Interviewer: What surface of the target does the binder cover?

Designer: A patch on the toxin RelE from Bacillota, made up of its N-terminal strand and a neighbouring helix. The binder is a nanobody. None of these designs has been made or tested, so all structures and binding effects are predictions.

Interviewer: Here are the sequences, numbered sequentially along each chain rather than by an antibody scheme.

Target: MKVSRKFIHGELFEKQWKELGLTDENLRELQSILLENPKIGPVMQGTGRLRKVRYSYGNRGKSHCARVCYVDFEIKGTIFLIMVFAKNEMENLSKTEKNNIKLLIEKLEKIYVRKDV

Starting nanobody: QVQLVESGGGLVQPGGSLRLSCVASGFTLSDSDVVYVGWFRQAPGKEREGLSLIYSGSGGRTSYSDSVKGRFTISRDNAKNTVYLQMNSLKPEDTAVYYCVASVGTGNEGYSYWGQGTQVTVSS

Backbone model:
């Protein structure tokens, strides 16, 4: 049995990924986790359909954890990687920031679906 | 074309051991496109659970879920294109279908291949 997904990396996600010192190898690992279970991350309250998942990685012999925010457009077989934070930064998102993320996701959904029709 | 074939499942008493094998064909486990190979399981009425993975990156790093860490050991033999799961101190809760999984990445796309599964039953 074969399962597949396409991955689209947002500009913010790429910036934050590099700022955390994460590599292309780490990215492939994250993609594989999401490929096996796209619904592994619960939906973040206040964002509509943004999901968050923990990603554990090693750096300088220490274990670290990041929170990855993503959206799965299952009908299109595509996962958008939106943002990534250090483990403690997620709890500081304001209501306004969450609403802006919700609006962004709604826009992406309209563009992506309309583009394929 | 691509196949993963598991073997080594069966019935075992609590506290017992089993060794699962997974032979890959149609690709090489050490290929640069392979992100990981490893084992998942699914018990009746439960979602699939990742157990142990070997990543193909530098060093061949391994990971274990908390439910099996210390009891299960993953290994591979690249010459035989085979990955193994040594399961010790088996418990009734380990009863499930065990799947061999290979994850392959090619830039913006990822694919996973799953075997047919092998039944493990731990019963007193």
């Amino acid at each position: 049995m074969k399962v597949s997904r396409k991955f689209i990396h947002g500009e913010l996600f790429e910036k934050q990924w590099k700022e955390l010192g994460l590599t292309d190898e780490n990215l492939r690992e994250l993609q594989s986790i999401l490929l096996e279970n796209p619904k592994i991350g619960p939906v973040m309250q206040g964002t509509g359909r943004l999901r968050k998942v923990r990603y554990s990685y090693g750096n300088r012999g220490k274990s670290h954890c990041a929170r990855v925010c993503y959206v799965d457009f299952e009908i299109k077989g595509t996962i958008f990687l939106i943002m990534v934070f250090a483990k403690n930064e997620m709890e500081n998102l304001s209501k306004t920031e969450k609403n802006n993320i919700k609006l962004l996701i709604e826009k992406l959904e309209k563009i992506y679906v309309r583009k394929d029709v | 074309q691509v196949q993963l074939v598991e073997s080594g499942g069966g019935l075992v008493q609590p506290g017992g051991s089993l060794r699962l094998s997974c032979v890959a064909s149609g690709f090489t486990l050490s290929d640069s496109d392979v992100v990981y190979v490893g084992w998942f399981r699914q018990a009746p009425g439960k979602e699939r659970e990742g157990l142990s993975l070997i990543y193909s990156g530098s060093g061949g790093r391994t990971s274990y879920s908390d439910s099996v860490k210390g009891r299960f050991t993953i290994s591979r033999d690249n010459a035989k294109n085979t990955v193994y799961l040594q399961m010790n101190s088996l418990k009734p809760e380990d009863t499930a279908v065990y799947y061999c999984v290979a994850s392959v990445g090619t830039g913006n796309e990822g694919y996973s291949y799953w075997g047919q599964g092998t039944q493990v039953t731990v019963s007193s």

We compare each mutant with the best design so far, the reference. What happens with D33N, V35N and Y36F in the binder's CDR1?

Designer: The starting nanobody cannot be placed reliably on the target, so the old contacts are unknown. This mutant scores below it. Its placement is also uncertain, and no single replacement can be blamed.

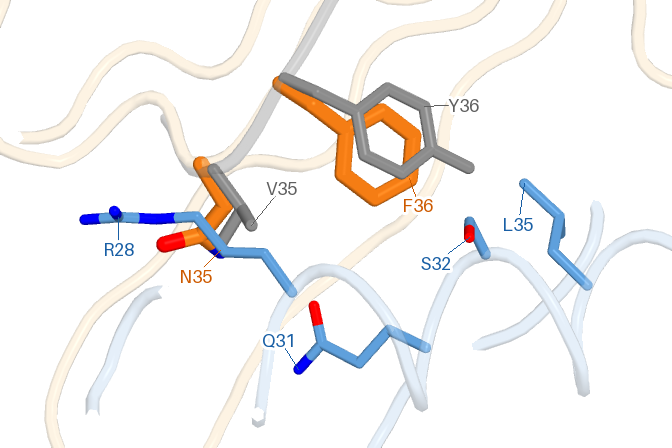
Y36F and V35N near target Arg28, Gln31, Ser32 and Leu35, with the old binder overlaid on the new pose, old side chains gray, new ones orange and target residues blue. These views use one predicted model apiece and draw its polar contacts as dashes; the description keeps to bonds found in a majority of the models.

Interviewer: And S103M, in CDR3?

Designer: The contacts of Ser103 are likewise unknown in the start. Methionine is expected to hurt. It trades a small hydroxyl for a long nonpolar chain, but there is no dependable structure to show why that matters.

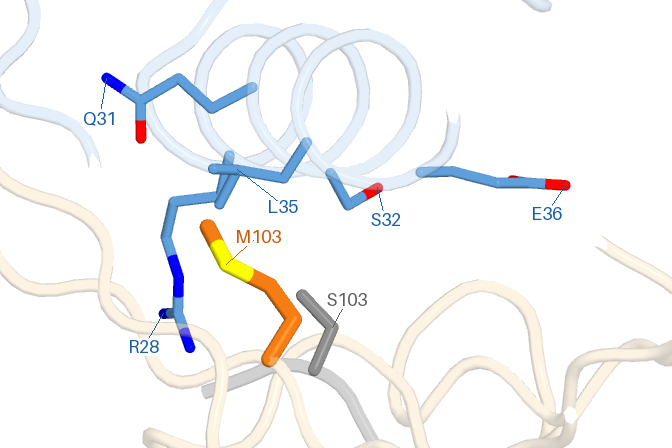
S103M with target Arg28, Gln31, Ser32, Leu35 and Glu36.

Interviewer: What about G57S and R61Q in CDR2, with Y111F in CDR3?

Designer: Again I cannot assign the old contacts. The mutant is predicted to bind worse. It gives up a flexible glycine, a positive charge and a hydroxyl together, and its unresolved pose leaves the cause open.

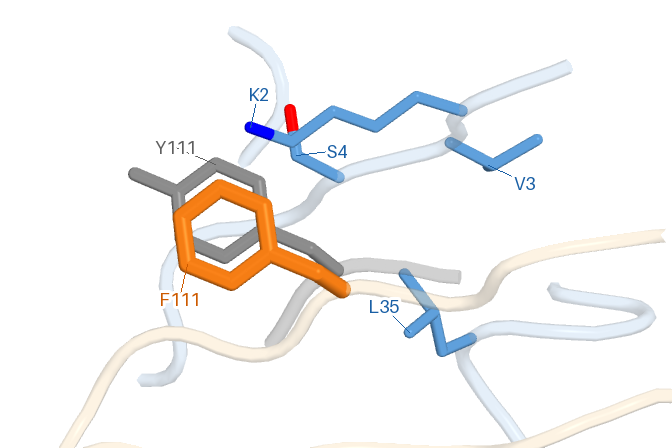
Y111F with target Lys2, Val3, Ser4 and Leu35.

Interviewer: How does G105S in CDR3 fare?

Designer: Gly105 has no side chain and no known partner. The mutant scores above the start and becomes the reference. There is now a credible pose, in which Ser105 hydrogen-bonds to target Gln31, rests against target Arg28 and bonds to that arginine through its backbone. Serine probably both anchors the loop to the helix and limits its flexibility.

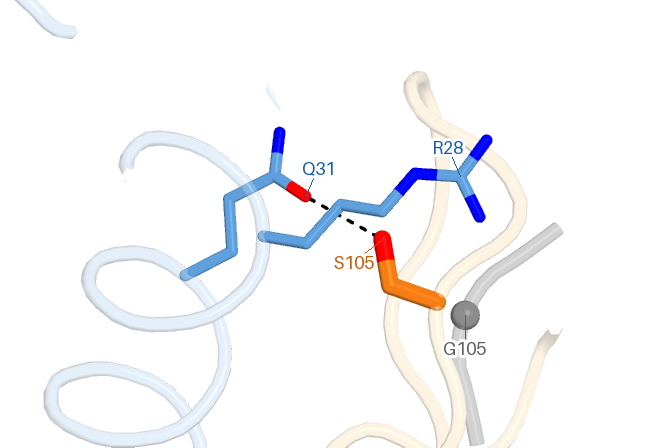
G105S with target Arg28 and Gln31.

Interviewer: What does Y55W do in CDR2?

Designer: Tyr55 lies against target Glu29. With tryptophan the nanobody is predicted to bind far better, and the replacement is carried forward. Trp55 meets the same glutamate, while the Ser105 backbone bond and a hydrogen bond from binder Tyr36 to target Glu36 disappear. The larger ring may cover the carbon chain of Glu29 better, though the contacts alone do not explain so large a gain.

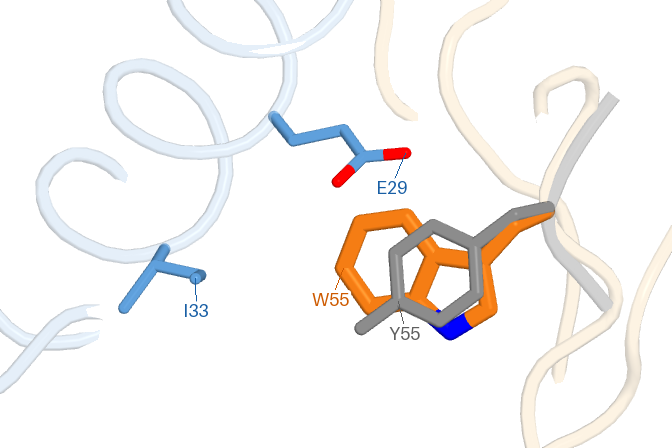
Y55W with target Glu29 and Ile33.

Interviewer: Suppose V35N, S105G and Y111S come together?

Designer: Binder Val35 touches target Arg28, Glu29 and Ser32, Ser105 engages Arg28 and Gln31, and Tyr111 lies over Lys2 and Ser4 on the target strand. This mutant scores far below the reference. It no longer has a clear pose. Undoing the helpful serine plausibly contributes, as may lost packing at the other positions.

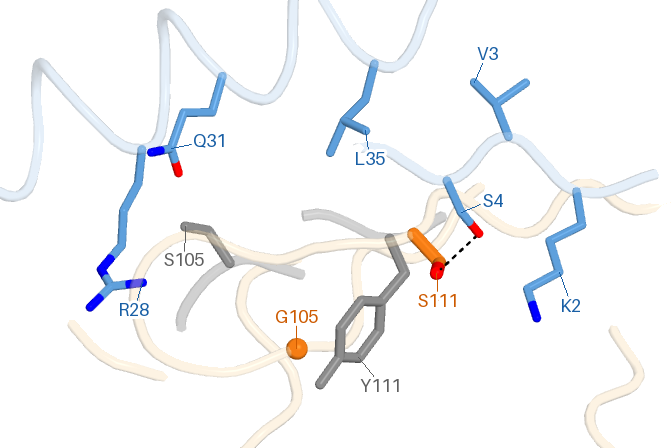
Y111S and S105G with target Lys2, Val3, Ser4, Arg28, Gln31 and Leu35.

Interviewer: And N108I in CDR3?

Designer: Asn108 pairs with target Phe7 through a hydrogen bond between their backbones. Predicted binding is about the same, so the reference stays. Isoleucine keeps that bond, which suggests that the main chain does the work here.

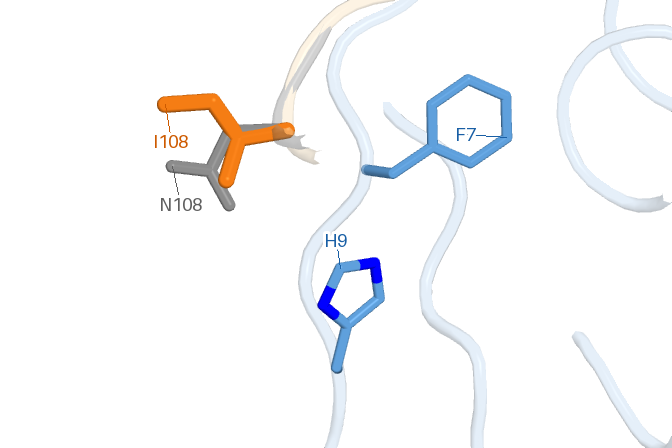
N108I with target Phe7 and His9.

Interviewer: What about D33T in CDR1?

Designer: Asp33 only grazes target Arg28. The mutant scores about level with the reference. Threonine finds no lasting partner, so any attraction between the aspartate and the arginine seems to count for little.

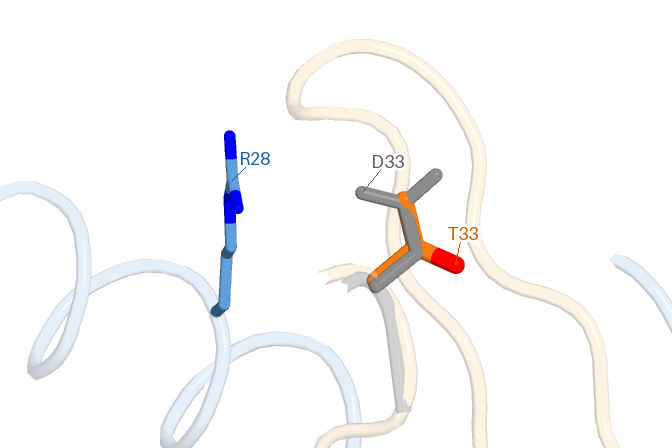
D33T with target Arg28.

Interviewer: How about S58Q in CDR2?

Designer: Ser58 makes marginal contact with target Glu25. The replacement is expected neither to help nor to hurt. The Gln58 backbone bonds to Glu25, and the backbone of the binder's own Ser32 bonds to target Arg28. Such bonds may merely replace ones made with water.

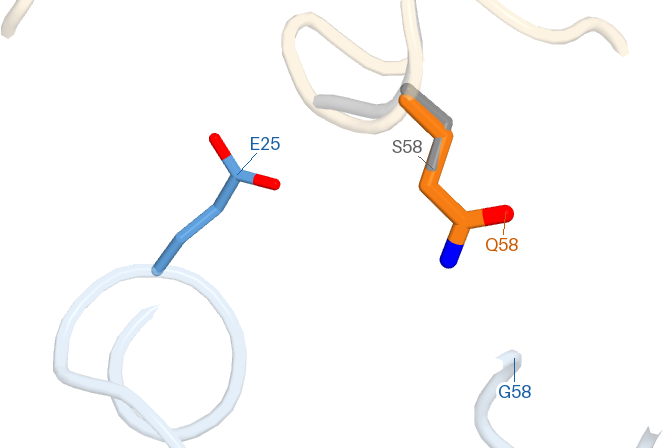
Binder replacement S58Q with target Glu25 and Gly58.

Interviewer: What comes of combining V35N, W55Y and Y111S?

Designer: On the target helix, binder Val35 meets Arg28, Glu29 and Ser32, and Trp55 meets Glu29. Tyr111 covers target Lys2 and Ser4. The combination is predicted to bind far worse. Its placement becomes uncertain even with Ser105 present. Losing the tryptophan probably costs a good deal, but the shares of V35N and Y111S cannot be separated.

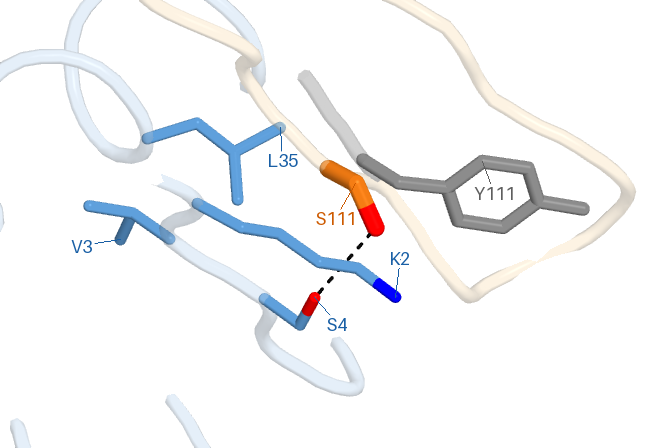
Y111S with target Lys2, Val3, Ser4 and Leu35.

Interviewer: And Y36H in CDR1?

Designer: Tyr36 sits against target Ser32. Histidine is expected to hurt. It keeps that packing and adds hydrogen bonds to target Ser32 and Glu36, but binder Ser103 loses its own bond to that serine. The histidine may be displacing a better partner, so new hydrogen bonds need not mean a better interface.

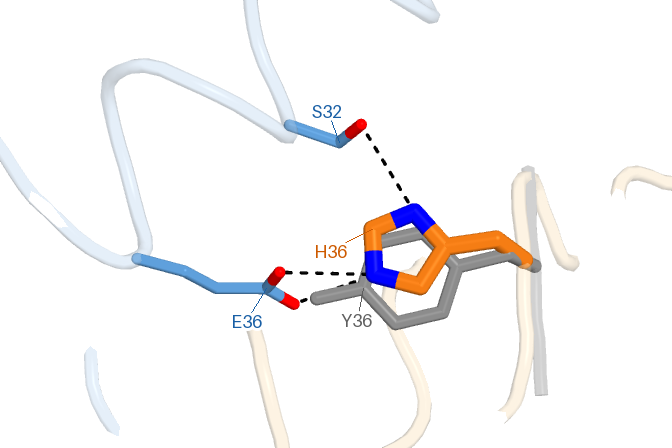
Y36H with target Ser32 and Glu36.

Interviewer: What does Y113W do in CDR3?

Designer: Tyr113 leans on target Lys2. The mutant scores much like the reference and is not kept. Tryptophan leans on the same lysine, and binder Trp114 gains a hydrogen bond to target Glu36. Either ring appears sufficient to cover the lysine's carbon chain.

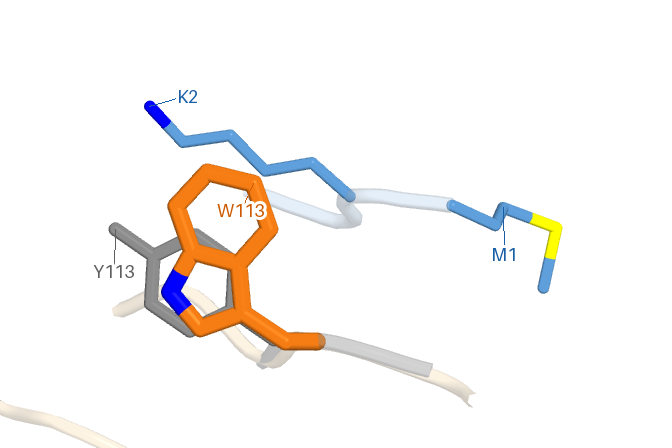
Y113W with target Met1 and Lys2.

Interviewer: And D31S in CDR1?

Designer: Asp31 has no persistent contact with the target. Predicted binding is essentially unchanged. Serine makes none either, as one would expect of a position outside the interface.

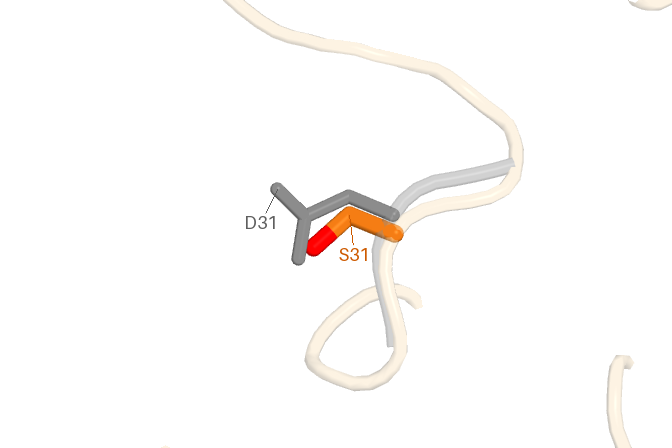
D31S, with no target residue near enough to draw.

Interviewer: What happens with S58K, Y111V and S112F?

Designer: Ser58 brushes target Glu25, and Tyr111 covers target Lys2 and Ser4. Ser112 pairs backbones with target Val3 and hydrogen-bonds to target Glu36. This mutant is predicted to bind better and becomes the reference.

Lys58 has no stable partner, and Val111 covers the same residues as the tyrosine. Phe112 keeps the backbone pairing and trades the bond to Glu36 for packing against target Leu35 and Glu36. Elsewhere in the binder, Tyr36 regains its bond to Glu36, Trp114 settles onto target Lys2 and Val3, and Val35 leaves target Glu29 and Ser32. Nonpolar burial by the phenylalanine is a plausible reason, but the three replacements come together.

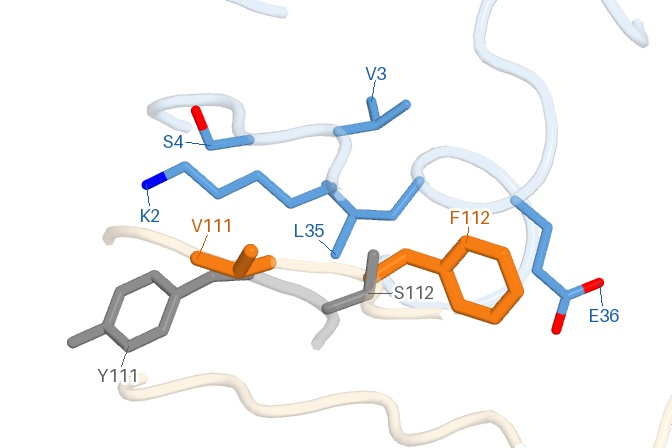
S112F and Y111V with target Lys2, Val3, Ser4, Leu35 and Glu36.

Interviewer: How does F112L compare?

Designer: Phe112 has that backbone bond to target Val3 and lies against Leu35 and Glu36. The leucine mutant scores below the reference. Leucine retains all those partners, yet binder Trp114 comes away from target Lys2 and Val3. I infer that the ring fills this space better and helps to position the nearby tryptophan.

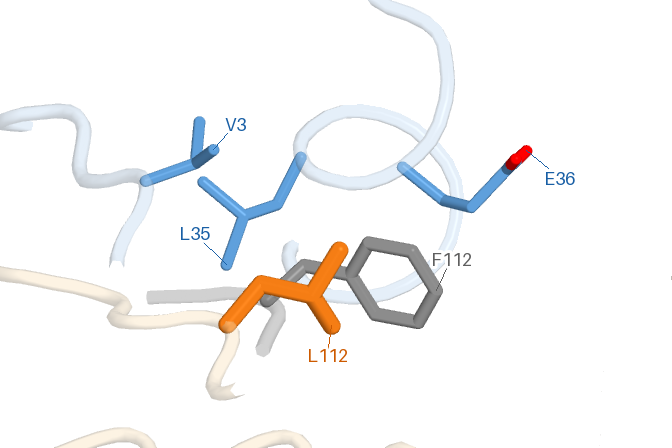
F112L with target Val3, Leu35 and Glu36.

Interviewer: What about G57E, S103G and T106S?

Designer: Gly57 and Thr106 just reach target Glu25 and Arg28, respectively, while Ser103 hydrogen-bonds to target Ser32. Together the replacements are expected to hurt badly. No reliable pose remains. A glutamate could repel Glu25, and glycine removes the hydroxyl at 103, but neither effect is isolated.

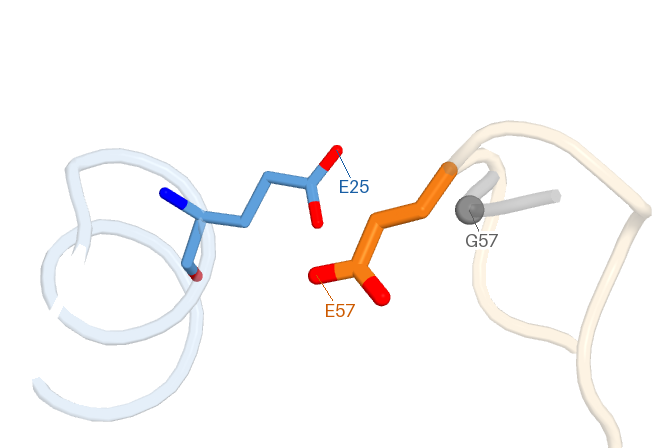
G57E with target Glu25.

Interviewer: And G110W in CDR3?

Designer: Gly110 pairs backbones with target Arg5. The mutant is predicted to bind far worse. Tryptophan keeps the pairing and touches target Phe7, Arg28, Gln31, Ser32 and Leu35. Binder Lys58 also gains a salt bridge to target Glu25, and Glu109 packs against and bonds to target Ser4.

However, binder Ser105 and Gly107 lose their bonds to Gln31, and Asn108 loses its pairing with Phe7. The bulky ring probably wedges between strand and helix and pushes the loop out of place.

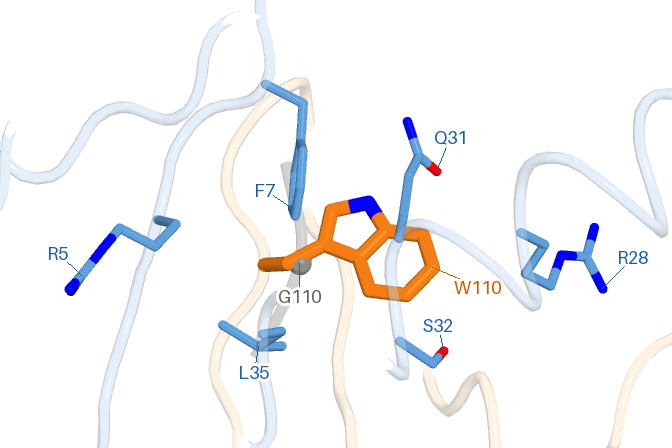
G110W with target Arg5, Phe7, Arg28, Gln31, Ser32 and Leu35.

Interviewer: How do N108K, G110T and V111M fare?

Designer: Asn108 and Gly110 pair with the target backbone at Phe7 and Arg5, and Val111 covers target Lys2 and Ser4. The mutant scores far below the reference. It cannot be placed with confidence. Crowding by threonine at 110 would fit the tryptophan result, though the other replacements may contribute.

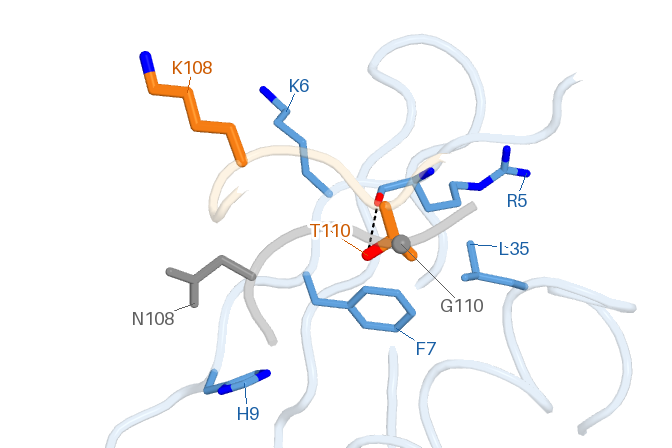
G110T and N108K with target Arg5, Lys6, Phe7, His9 and Leu35.

Interviewer: Which design ranks highest overall?

Designer: The one carrying Y55W, S58K, G105S, Y111V and S112F. It is predicted to bind far better than the start, and its interface is modelled with confidence.

Its sequence: QVQLVESGGGLVQPGGSLRLSCVASGFTLSDSDVVYVGWFRQAPGKEREGLSLIWSGKGGRTSYSDSVKGRFTISRDNAKNTVYLQMNSLKPEDTAVYYCVASVSTGNEGVFYWGQGTQVTVSS

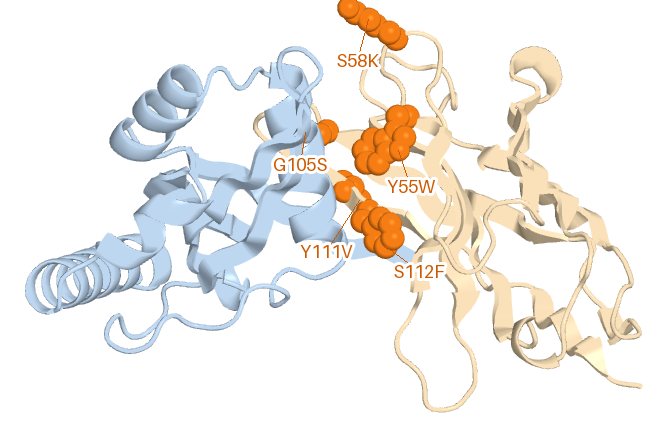
The whole final complex, with the target pale blue, the binder pale orange and side chains that differ from the start as orange spheres.

Interviewer: So what does this target want from a binder?

Designer: Along the strand, the predictions favor backbone pairing: binder Asn108, Gly110, Phe112 and Trp114 with target Phe7, Arg5, Val3 and Met1. They prefer glycine at 110 and phenylalanine over leucine at 112. There is more freedom at 108, which accepts isoleucine, and at 113, which takes tyrosine or tryptophan. Both valine and tyrosine at 111 cover the strand.

On the helix, they favor tryptophan at 55 against target Glu29, tyrosine at 36 against target Ser32 and Glu36, and small hydroxyl side chains at 103 and 105 for target Ser32 and Gln31. Binder Val35 rests on Arg28, Arg61 forms a salt bridge with Glu29, and framework Phe40 and Arg48 meet Glu36, although no mutant isolates their worth.

The predictions argue against bulk at 110, methionine at 103 and histidine at 36, and show little return from the single replacements at 31, 33 and 58. Above all, they disfavor new contacts that come at the expense of the hydrogen bonds holding CDR3 to the strand and helix.